Reading a Minibinder's Interface with YflN

The target is the putative bacterial metallo-hydrolase YflN: MQRIIELTLQMPDGRKEVPIHPIVLQDDEYLTLVDCGFIGSLRLLEIELGKHGISIEQLTALVLTHHDHDHMGAAAALKRANPKIQIYSSLEESVYISAREKPLRLVQAEELQAQLPPQQQAFGRMFCDMLQRVEPVTVDAHLTDSQETGWCGGCQVLLSAGHTPGHISLYCKGLDAVIVGDAFALEHDTPVLANPQFTLDVEMAKRSMEKLLSLKARTYYCYHGGIYRP

The starting design is an 84-residue minibinder: FWRELRRRGGTDPRAERELRRLMRLLRGGLKSPEEVLDELKDVMEEYDEIPAELVFEIAEAMQKKSKDDEFVMRAFWVVYEHFF

Backbone model:
């Protein structure tokens, strides 16, 4: 049986927070989590999975679309709770996910912090400190553009760069659905660039959004904003 | 670029006094970061004119004193949502 499950994670004390949506791809052989939430969110992820009868130990794979803190934040804790889980990302993202190279988002945040007016500098240091708390993980296997996987009856990996250099999405053709990641977000039922002020290559991100939308899939699962049905 | 800070105009001296008290209590170890965050939220709700710079300094100090990553995320978002 093949299905896509949208998870919803919220900060416990958020008053105006926008939820984030990791995805589970379920089939008879694999239980694949796509992104895993923010720093410290393993317990919330466990509770949300439990609503669907899924335990952490049942997950066979974790796919990280990119290295941002709200997508990989619980990855190291998840690996400790389930050491058998196989972690996947693109090769390009893996060097930042593993911190073999300094994460590009942290580099960007440090550059922005240096330019902040004095009254905002403490806030910039808070953001950089938060990003430094992201615990790196080893990526067990790499995914490449157009690669076919066995997940959910067959998902094709799509390079959807721009937000970060190695950002990937998944196209589950049999379910006519795209797991978007941050290739775009949904605001007021409209596809928009995810967090454009932090997007590392805006022109490439625009092309990636157009690439995904041109598939004319029935359903798009946006990490920020939820389900889009064109 | 960061989103522009939402402007509130001036600074209420009562808010400033309460925030300076919270900073002293945090630095002196008389209140935990969690207790300070709760009171900080109350101050931000009570007054229209809040000194953003002082709030940011308190939040940074709370983060430095905490080993709880969920708390660090929560403190960041409480401050971010209020000012941006």
């Amino acid at each position: 049986m093949q299905r896509i499950i949208e998870l919803t994670l919220q900060m416990p004390d958020g008053r105006k927070e926008v939820p984030i949506h990791p995805i589970v791809l379920q089939d008879d052989e694999y239980l694949t989590l796509v992104d895993c939430g923010f720093i410290g969110s393993l317990r919330l992820l466990e509770i949300e999975l439990g609503k669907h009868g899924i335990s952490i130990e049942q997950l066979t794979a974790l796919v990280l679309t990119h290295h941002d803190h709200d997508h990989m934040g619980a990855a190291a804790a998840l690996k400790r709770a389930n050491p058998k889980i196989q972690i996947y990302s693109s090769l390009e993202e893996s060097v930042y996910i593993s911190a073999r190279e300094k994460p590009l988002r942290l580099v960007q945040a440090e550059e922005l912090q240096a330019q902040l007016p004095p009254q905002q500098q403490a806030f910039g240091r808070m953001f950089c400190d938060m990003l430094q708390r992201v615990e790196p993980v080893t990526v067990d296997a790499h995914l490449t553009d157009s690669q076919e996987t066995g997940w959910c009856g067959g998902c094709q990996v799509l390079l959807s760069a721009g937000h970060t250099p190695g950002h990937i999405s998944l196209y589950c053709k049999g379910l006519d659905a795209v797991i978007v990641g941050d290739a775009f977000a949904l605001e007021h039922d409209t596809p928009v660039l995810a967090n454009p002020q932090f997007t590392l290559d805006v022109e490439m991100a625009k092309r990636s959004m157009e690439k995904l939308l041109s598939l004319k899939a029935r359903t798009y699962y946006c990490y920020h904003g939820g389900i889009y049905r064109p | 670029f960061w989103r522009e800070l939402r402007r509130r105009g001036g600074t209420d001296p009562r808010a400033e006094r309460e925030l300076r008290r919270l900073m002293r209590l945090l630095r002196g170890g008389l209140k935990s970061p969690e207790e300070v965050l709760d009171e900080l939220k109350d101050v931000m709700e009570e007054y229209d004119e809040i000194p953003a710079e002082l709030v940011f300094e308190i939040a940074e100090a709370m983060q430095k004193k905490s080993k709880d990553d969920e708390f660090v995320m929560r403190a960041f978002w409480v401050v971010y949502e209020h000012f941006f």

All structures and binding effects here are predictions from computer models, not measurements.

Which way does binding move if we change the binder's lysine 41 to alanine and alanine 59 to valine? Lys41, in helix 2, forms a salt bridge with the target's Asp13, and Ala59, in helix 3, rests against the target's Met126. Predicted binding drops sharply, and the model cannot place the binder reliably. Lost charge pairing or crowding at Met126 could be responsible. The starting design remains the parent, the best design so far, on which each trial builds.

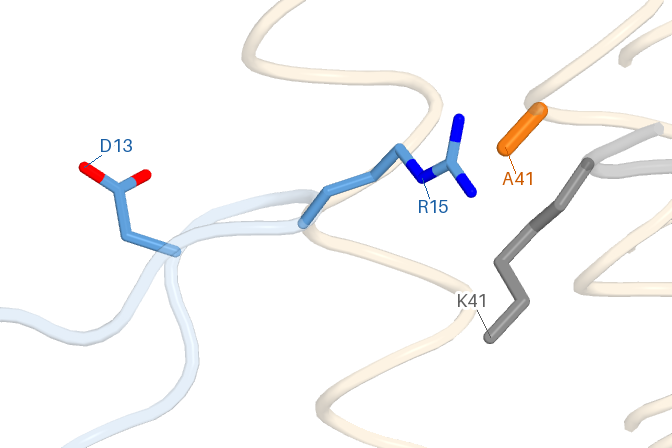
Lysine 41 to alanine near Asp13 and Arg15, with the old side chain gray, the new one orange and the target's residues blue. In every panel, a dashed line is a polar contact in that particular model; a bond that most other predictions lack is treated as absent in the text.

Is the binder improved by alanine 59 to threonine with aspartate 69 to asparagine? Ala59 meets the target's Met126, while Asp69, in helix 4, touches its Ile39 and pairs with its Arg133. It appears not, as predicted binding worsens. Thr59 still reaches Met126, but neutral Asn69 offers Arg133 a hydrogen bond in place of a salt bridge. That trade may cost something, as may the branched side chain at 59.

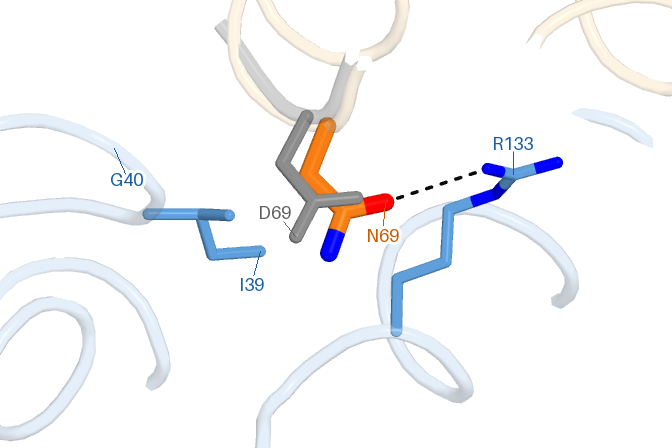
Aspartate 69 to asparagine, with the target's Ile39, Gly40 and Arg133.

Would tryptophan 2 to phenylalanine with tryptophan 77 to phenylalanine be worth making for tighter binding? Trp2, in the opening loop, lies against the target's Leu116, Phe123, Phe127 and Phe198, while Trp77, in helix 4, grazes its Met11. Likely yes: predicted binding improves, and this becomes the parent. Phe2 keeps those partners and adds Leu112, Phe77 meets Glu17, and the binder's Phe1 gains Phe127 and Phe198. A smaller ring may settle better into this hydrophobic patch, though either change could supply the gain.

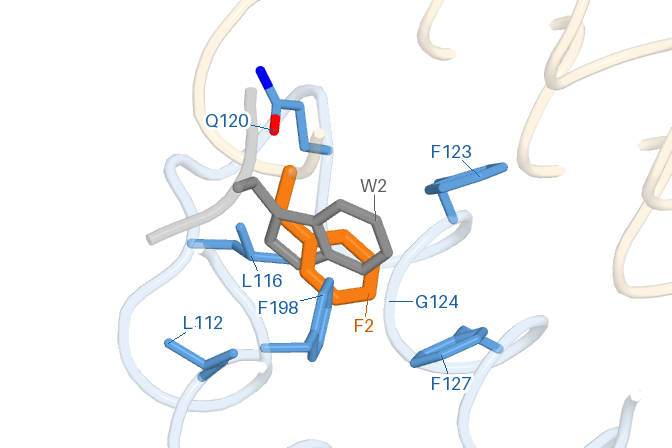
Tryptophan 2 to phenylalanine among the target's Leu112, Leu116, Phe123, Phe127 and Phe198.

Does phenylalanine 56 to alanine with glutamine 63 to valine strengthen the hold? Both sit in helix 3, where Phe56 covers the target's Gln119, Gln120, Ala122 and Phe123, and Gln63 touches its Met126 and makes a backbone hydrogen bond to its Arg133. No, binding is predicted to weaken. Ala56 no longer reaches either glutamine, while Val63 keeps the hydrogen bond but leaves Met126. Removing the broad ring plausibly leaves the target's helix less well covered.

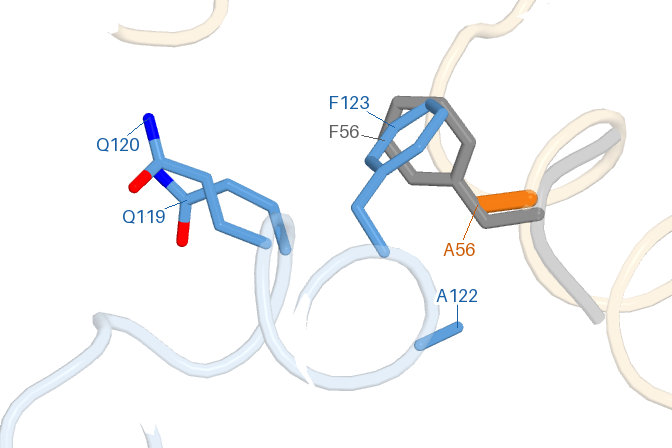
Phenylalanine 56 to alanine, with the target's Gln119, Gln120, Ala122 and Phe123.

What happens with leucine 5 to lysine and alanine 59 to phenylalanine? Leu5, in the opening loop, leans on the target's Gln120, and Ala59 on its Met126. Predicted binding deteriorates greatly. Lys5 finds no lasting partner, and although Phe59 touches Met126, the binder's Gln63 loses both Met126 and Arg133. A bulky ring at 59 may wedge the helices apart, but the lost leucine could also matter.

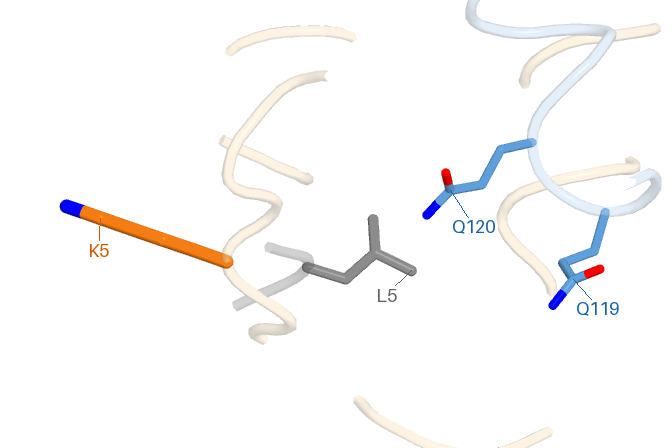
Leucine 5 to lysine near the target's Gln119 and Gln120.

Do arginine 3 to valine and glutamate 45 to glutamine improve the binder? Arg3, in the opening loop, only brushes the target's Gln120 and Gln197, and Glu45, in helix 2, now only brushes its Arg15. Apparently not, since the prediction hardly moves. Val3 stays marginal, Gln45 loses touch, and the binder's Glu81 lets go of the target's Lys16 and Glu17. Both changed positions seem peripheral.

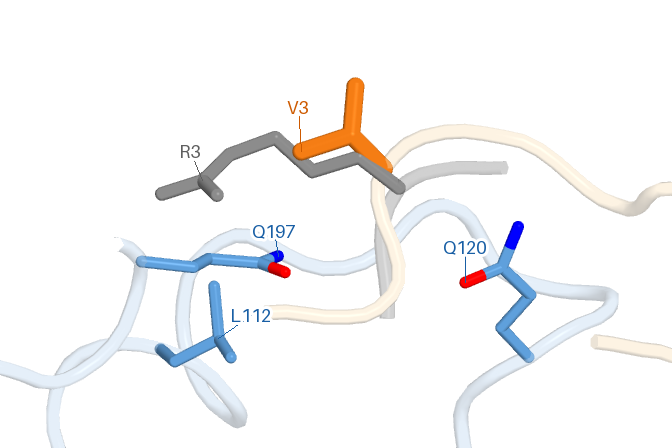
Arginine 3 to valine, with the target's Leu112, Gln120 and Gln197.

Should we synthesize a variant combining phenylalanine 56 to serine, alanine 59 to valine and tyrosine 80 to phenylalanine? Phe56 spans the target's helix from Gln119 to Phe123, Ala59 meets its Met126, and Tyr80, in helix 4, meets its Phe123. No, it is expected to bind far worse, and no dependable bound arrangement emerges. Both designs with Val59 have now behaved this way, suggesting a tight fit there, although losing Phe56 is also suspect.

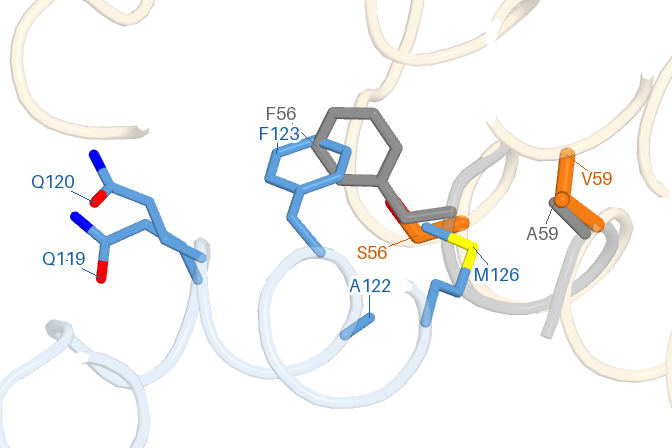
Phenylalanine 56 to serine and alanine 59 to valine, facing the target's Gln119, Gln120, Ala122, Phe123 and Met126.

Is the grip firmer with phenylalanine 77 to tyrosine and glutamate 81 to proline? In helix 4, Phe77 touches the target's Glu17, and Glu81 hydrogen-bonds to the backbone of its Lys16 and Glu17. No, the modelled grip is much weaker. Tyr77 shifts to Met11, and Pro81 merely skims Arg15. Proline cannot make those hydrogen bonds and tends to disrupt helices, which makes it the likelier cause.

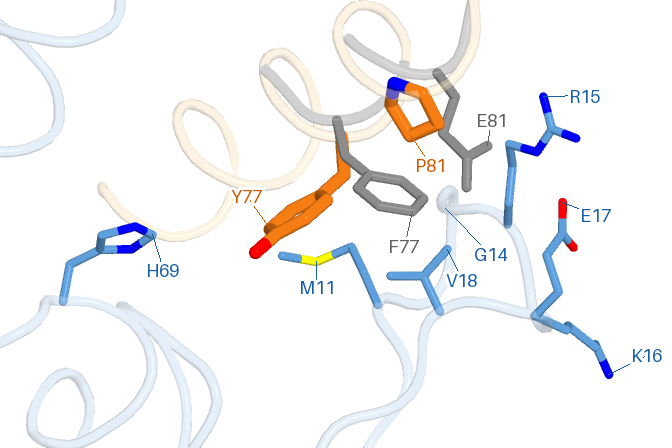
Phenylalanine 77 to tyrosine and glutamate 81 to proline, beside the target's Met11, Arg15, Lys16 and Glu17.

Where does binding go with valine 78 to alanine, valine 79 to alanine and tyrosine 80 to phenylalanine? Along helix 4, Val78 grazes the target's Asp13, while Val79 and Tyr80 press on its Phe123. The prediction falls a long way. Ala78 makes no stable contact, Phe80 keeps Phe123, and Ala79 gives it up, just brushing Met126. The binder's Asp69 also loses its salt bridge to Arg133. A gap at 79 is a reasonable, unproven explanation.

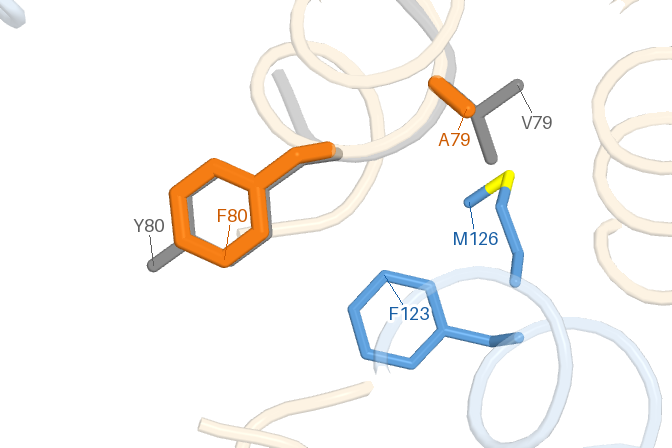
Valine 79 to alanine and tyrosine 80 to phenylalanine, with the target's Phe123 and Met126.

Is the design better with phenylalanine 1 to methionine, glutamate 45 to aspartate and glutamine 63 to valine? Phe1 lies on the target's Phe123, Phe127 and Phe198, Glu45 skims its Arg15, and Gln63 engages its Met126 and Arg133. It appears so: predicted binding improves, and all three changes enter the parent. Met1 keeps Phe127 and Phe198 and gains a backbone hydrogen bond to Gln197. Asp45 sits clear of the target, and Val63 retains both partners. Flexible methionine may suit the aromatic patch, but its share is not isolated.

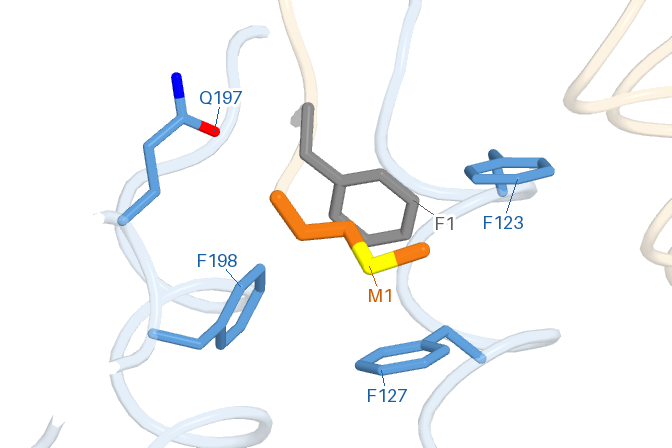
Phenylalanine 1 to methionine, with the target's Phe123, Phe127, Gln197 and Phe198.

Are arginine 3 to lysine and valine 78 to alanine worth making? Arg3 lightly touches the target's Gln120 and Gln197, and Val78 its Asp13. Probably not, as predicted binding looks unchanged. Lys3 gains a backbone hydrogen bond to Gln197 while Met1 loses its own, perhaps an even trade. Ala78 loses contact, and its apparent harmlessness suggests that the earlier drop involving it came from position 79 or 80.

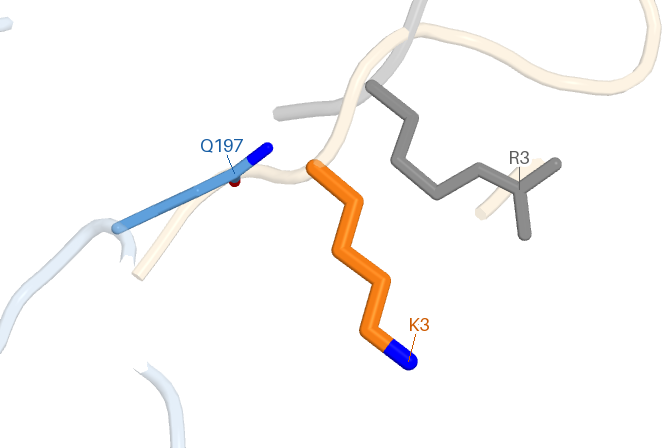
Arginine 3 to lysine beside the target's Gln197.

Do alanine 75 to asparagine and tyrosine 80 to glutamate tighten binding? In helix 4, Ala75 is at the fringe of the target's Met126, and Tyr80 lies against its Phe123. No, predicted binding stays roughly where it was. Asn75 remains marginal and Glu80 still meets Phe123, so position 80 seems not to require a ring.

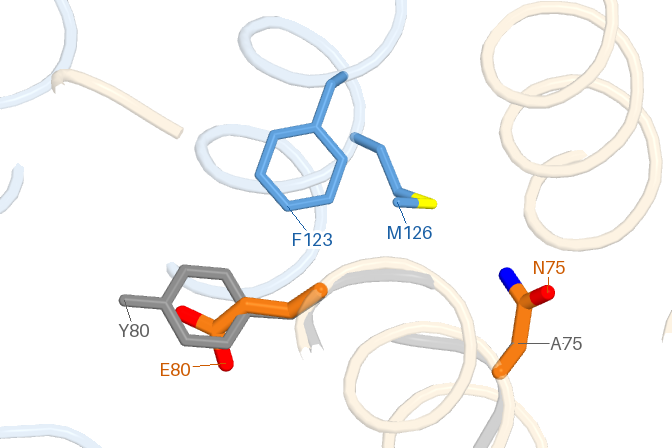
Alanine 75 to asparagine and tyrosine 80 to glutamate, with the target's Phe123 and Met126.

Which direction do glutamate 60 to tyrosine and tyrosine 80 to lysine take us? Glu60, in helix 3, touches the target's Ala122 and forms a salt bridge with its Arg125, while Tyr80 meets its Phe123. Predicted binding goes up, and this pair joins the parent. Tyr60 lies against Arg125 and Met126, and Lys80 keeps Phe123. A ring against arginine and methionine may more than repay an exposed salt bridge, though lysine could contribute too.

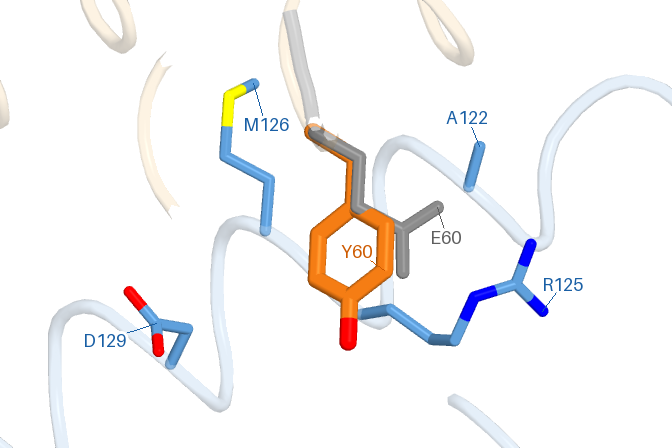
Glutamate 60 to tyrosine, with the target's Ala122, Arg125, Met126 and Asp129.

Does the binder benefit from lysine 41 to glutamate with glutamate 81 to proline? Lys41 now scarcely reaches the target's Asp13, and Glu81 hydrogen-bonds to the backbone of its Lys16. It seems not, for modelled binding worsens. Glu41 gains a salt bridge to Arg15, but Pro81 loses contact and the binder's Arg74 loses its salt bridge to Asp13. As before, proline probably loosens the hold on this target loop.

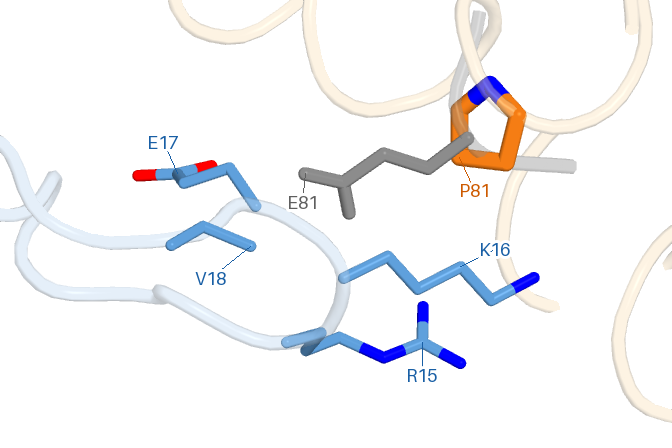
Glutamate 81 to proline near the target's Arg15, Lys16, Glu17 and Val18.

Would we order a variant with leucine 37 to alanine, lysine 41 to glutamate and lysine 67 to threonine? Leu37, in helix 2, has no regular target partner, Lys41 grazes the target's Asp13, and Lys67, in a loop, grazes its Arg133. No, it is predicted to bind worse. Ala37 and Thr67 remain as distant as their predecessors, and Glu41 again pairs with Arg15. Farther away, the binder's Met1, Phe2 and Leu5 lose Gln197, Phe198 and Gln120 respectively. The local contacts do not explain the decline.

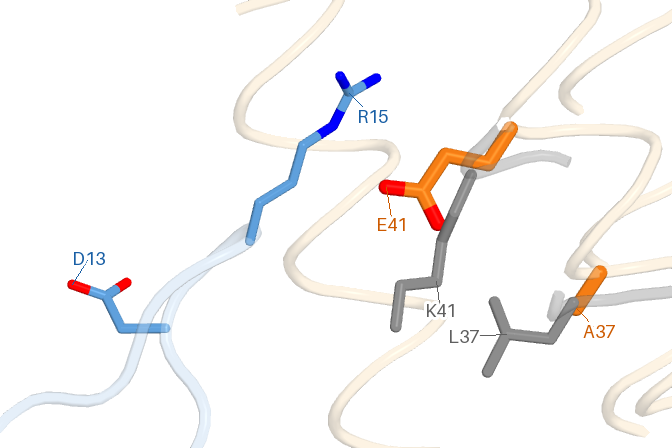
Leucine 37 to alanine and lysine 41 to glutamate, with the target's Asp13 and Arg15.

Is the hold strengthened by arginine 3 to lysine, lysine 41 to glutamate and serine 66 to threonine? Arg3 skims the target's Gln120 and Gln197, Lys41 skims its Asp13, and Ser66, in a loop, makes a backbone hydrogen bond to its Arg133. No, the prediction is about level. Thr66 preserves that bond, Lys3 adds a backbone bond to Gln120, and Glu41 sits near the like-charged Asp13. Either these effects are small or they offset each other.

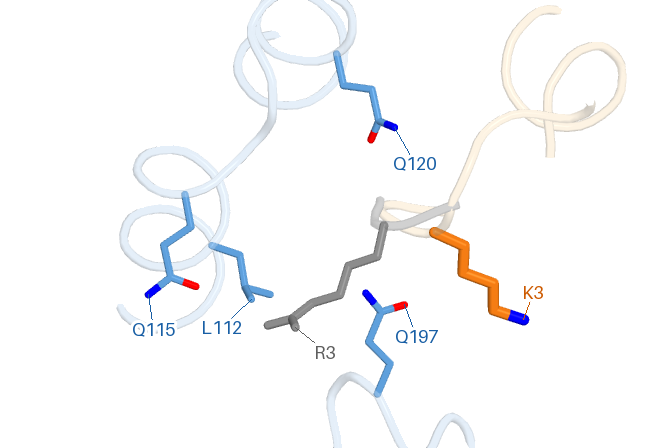
Arginine 3 to lysine, with the target's Leu112, Gln115, Gln120 and Gln197.

How does binding respond to lysine 41 to glutamate with phenylalanine 56 to alanine? Lys41 is just within reach of the target's Asp13, and Phe56 covers its Gln120, Ala122 and Phe123. Predicted binding declines. Glu41 again neighbors Asp13, Ala56 loses Gln120, and the salt bridge from the binder's Asp69 to Arg133 disappears. Since the previous trial tolerated Glu41, the missing ring is the stronger suspect.

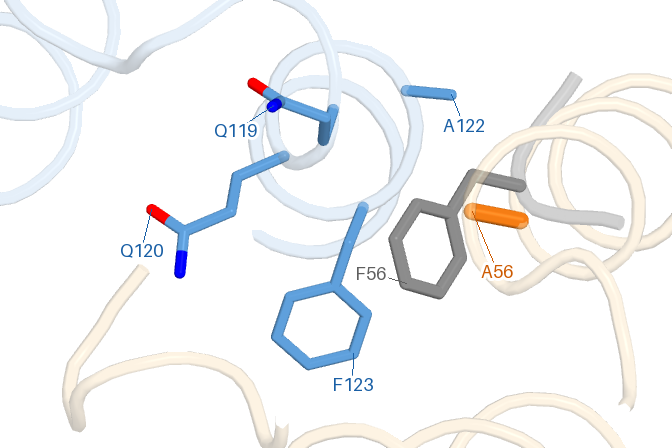
Phenylalanine 56 to alanine, facing the target's Gln119, Gln120, Ala122 and Phe123.

The best design overall carries Met1, Phe2, Asp45, Tyr60, Val63, Phe77 and Lys80. It is predicted to bind far better than the start, with a confidently modelled interface.

Its sequence is: MFRELRRRGGTDPRAERELRRLMRLLRGGLKSPEEVLDELKDVMDEYDEIPAELVFEIAYAMVKKSKDDEFVMRAFFVVKEHFF

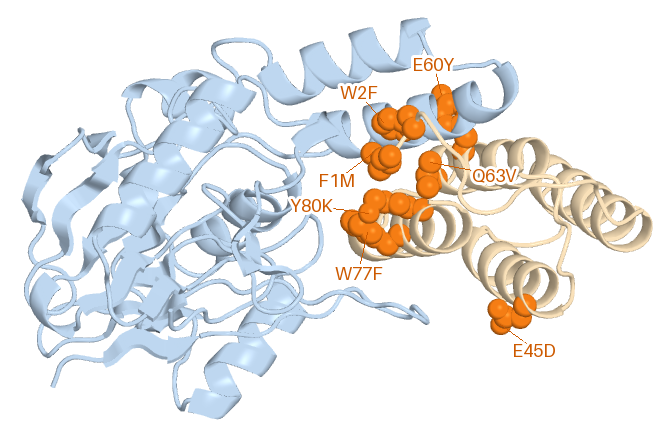
The final complex, with the target pale blue, the binder pale orange and side chains that differ from the start as orange spheres.

So what does this target want? The predictions favor hydrophobic cover around its Phe123, Met126, Phe127 and Met130, supplied by the binder's Met1, Phe2, Phe56, Phe76 and Val79, with Met73 extending to the target's Phe38 and Ile39. They favor a large ring at binder position 56, a small alanine at 59 and, more tentatively, tyrosine at 60 against the target's Arg125. At the polar edges, the best design keeps Asp69 and the backbone at 63 and 66 engaged with the target's Arg133, Arg74 paired with its Asp13, and Glu81 bonded to its Lys16 backbone.

Binder positions 3, 45 and 78 look permissive, and 80 accepts long charged side chains. The predictions argue against enlarging 59, shrinking 56 or 79, neutralizing 69 and placing proline at 81, and no design with glutamate at 41 gains. Because every trial combines changes, each of these preferences remains an inference.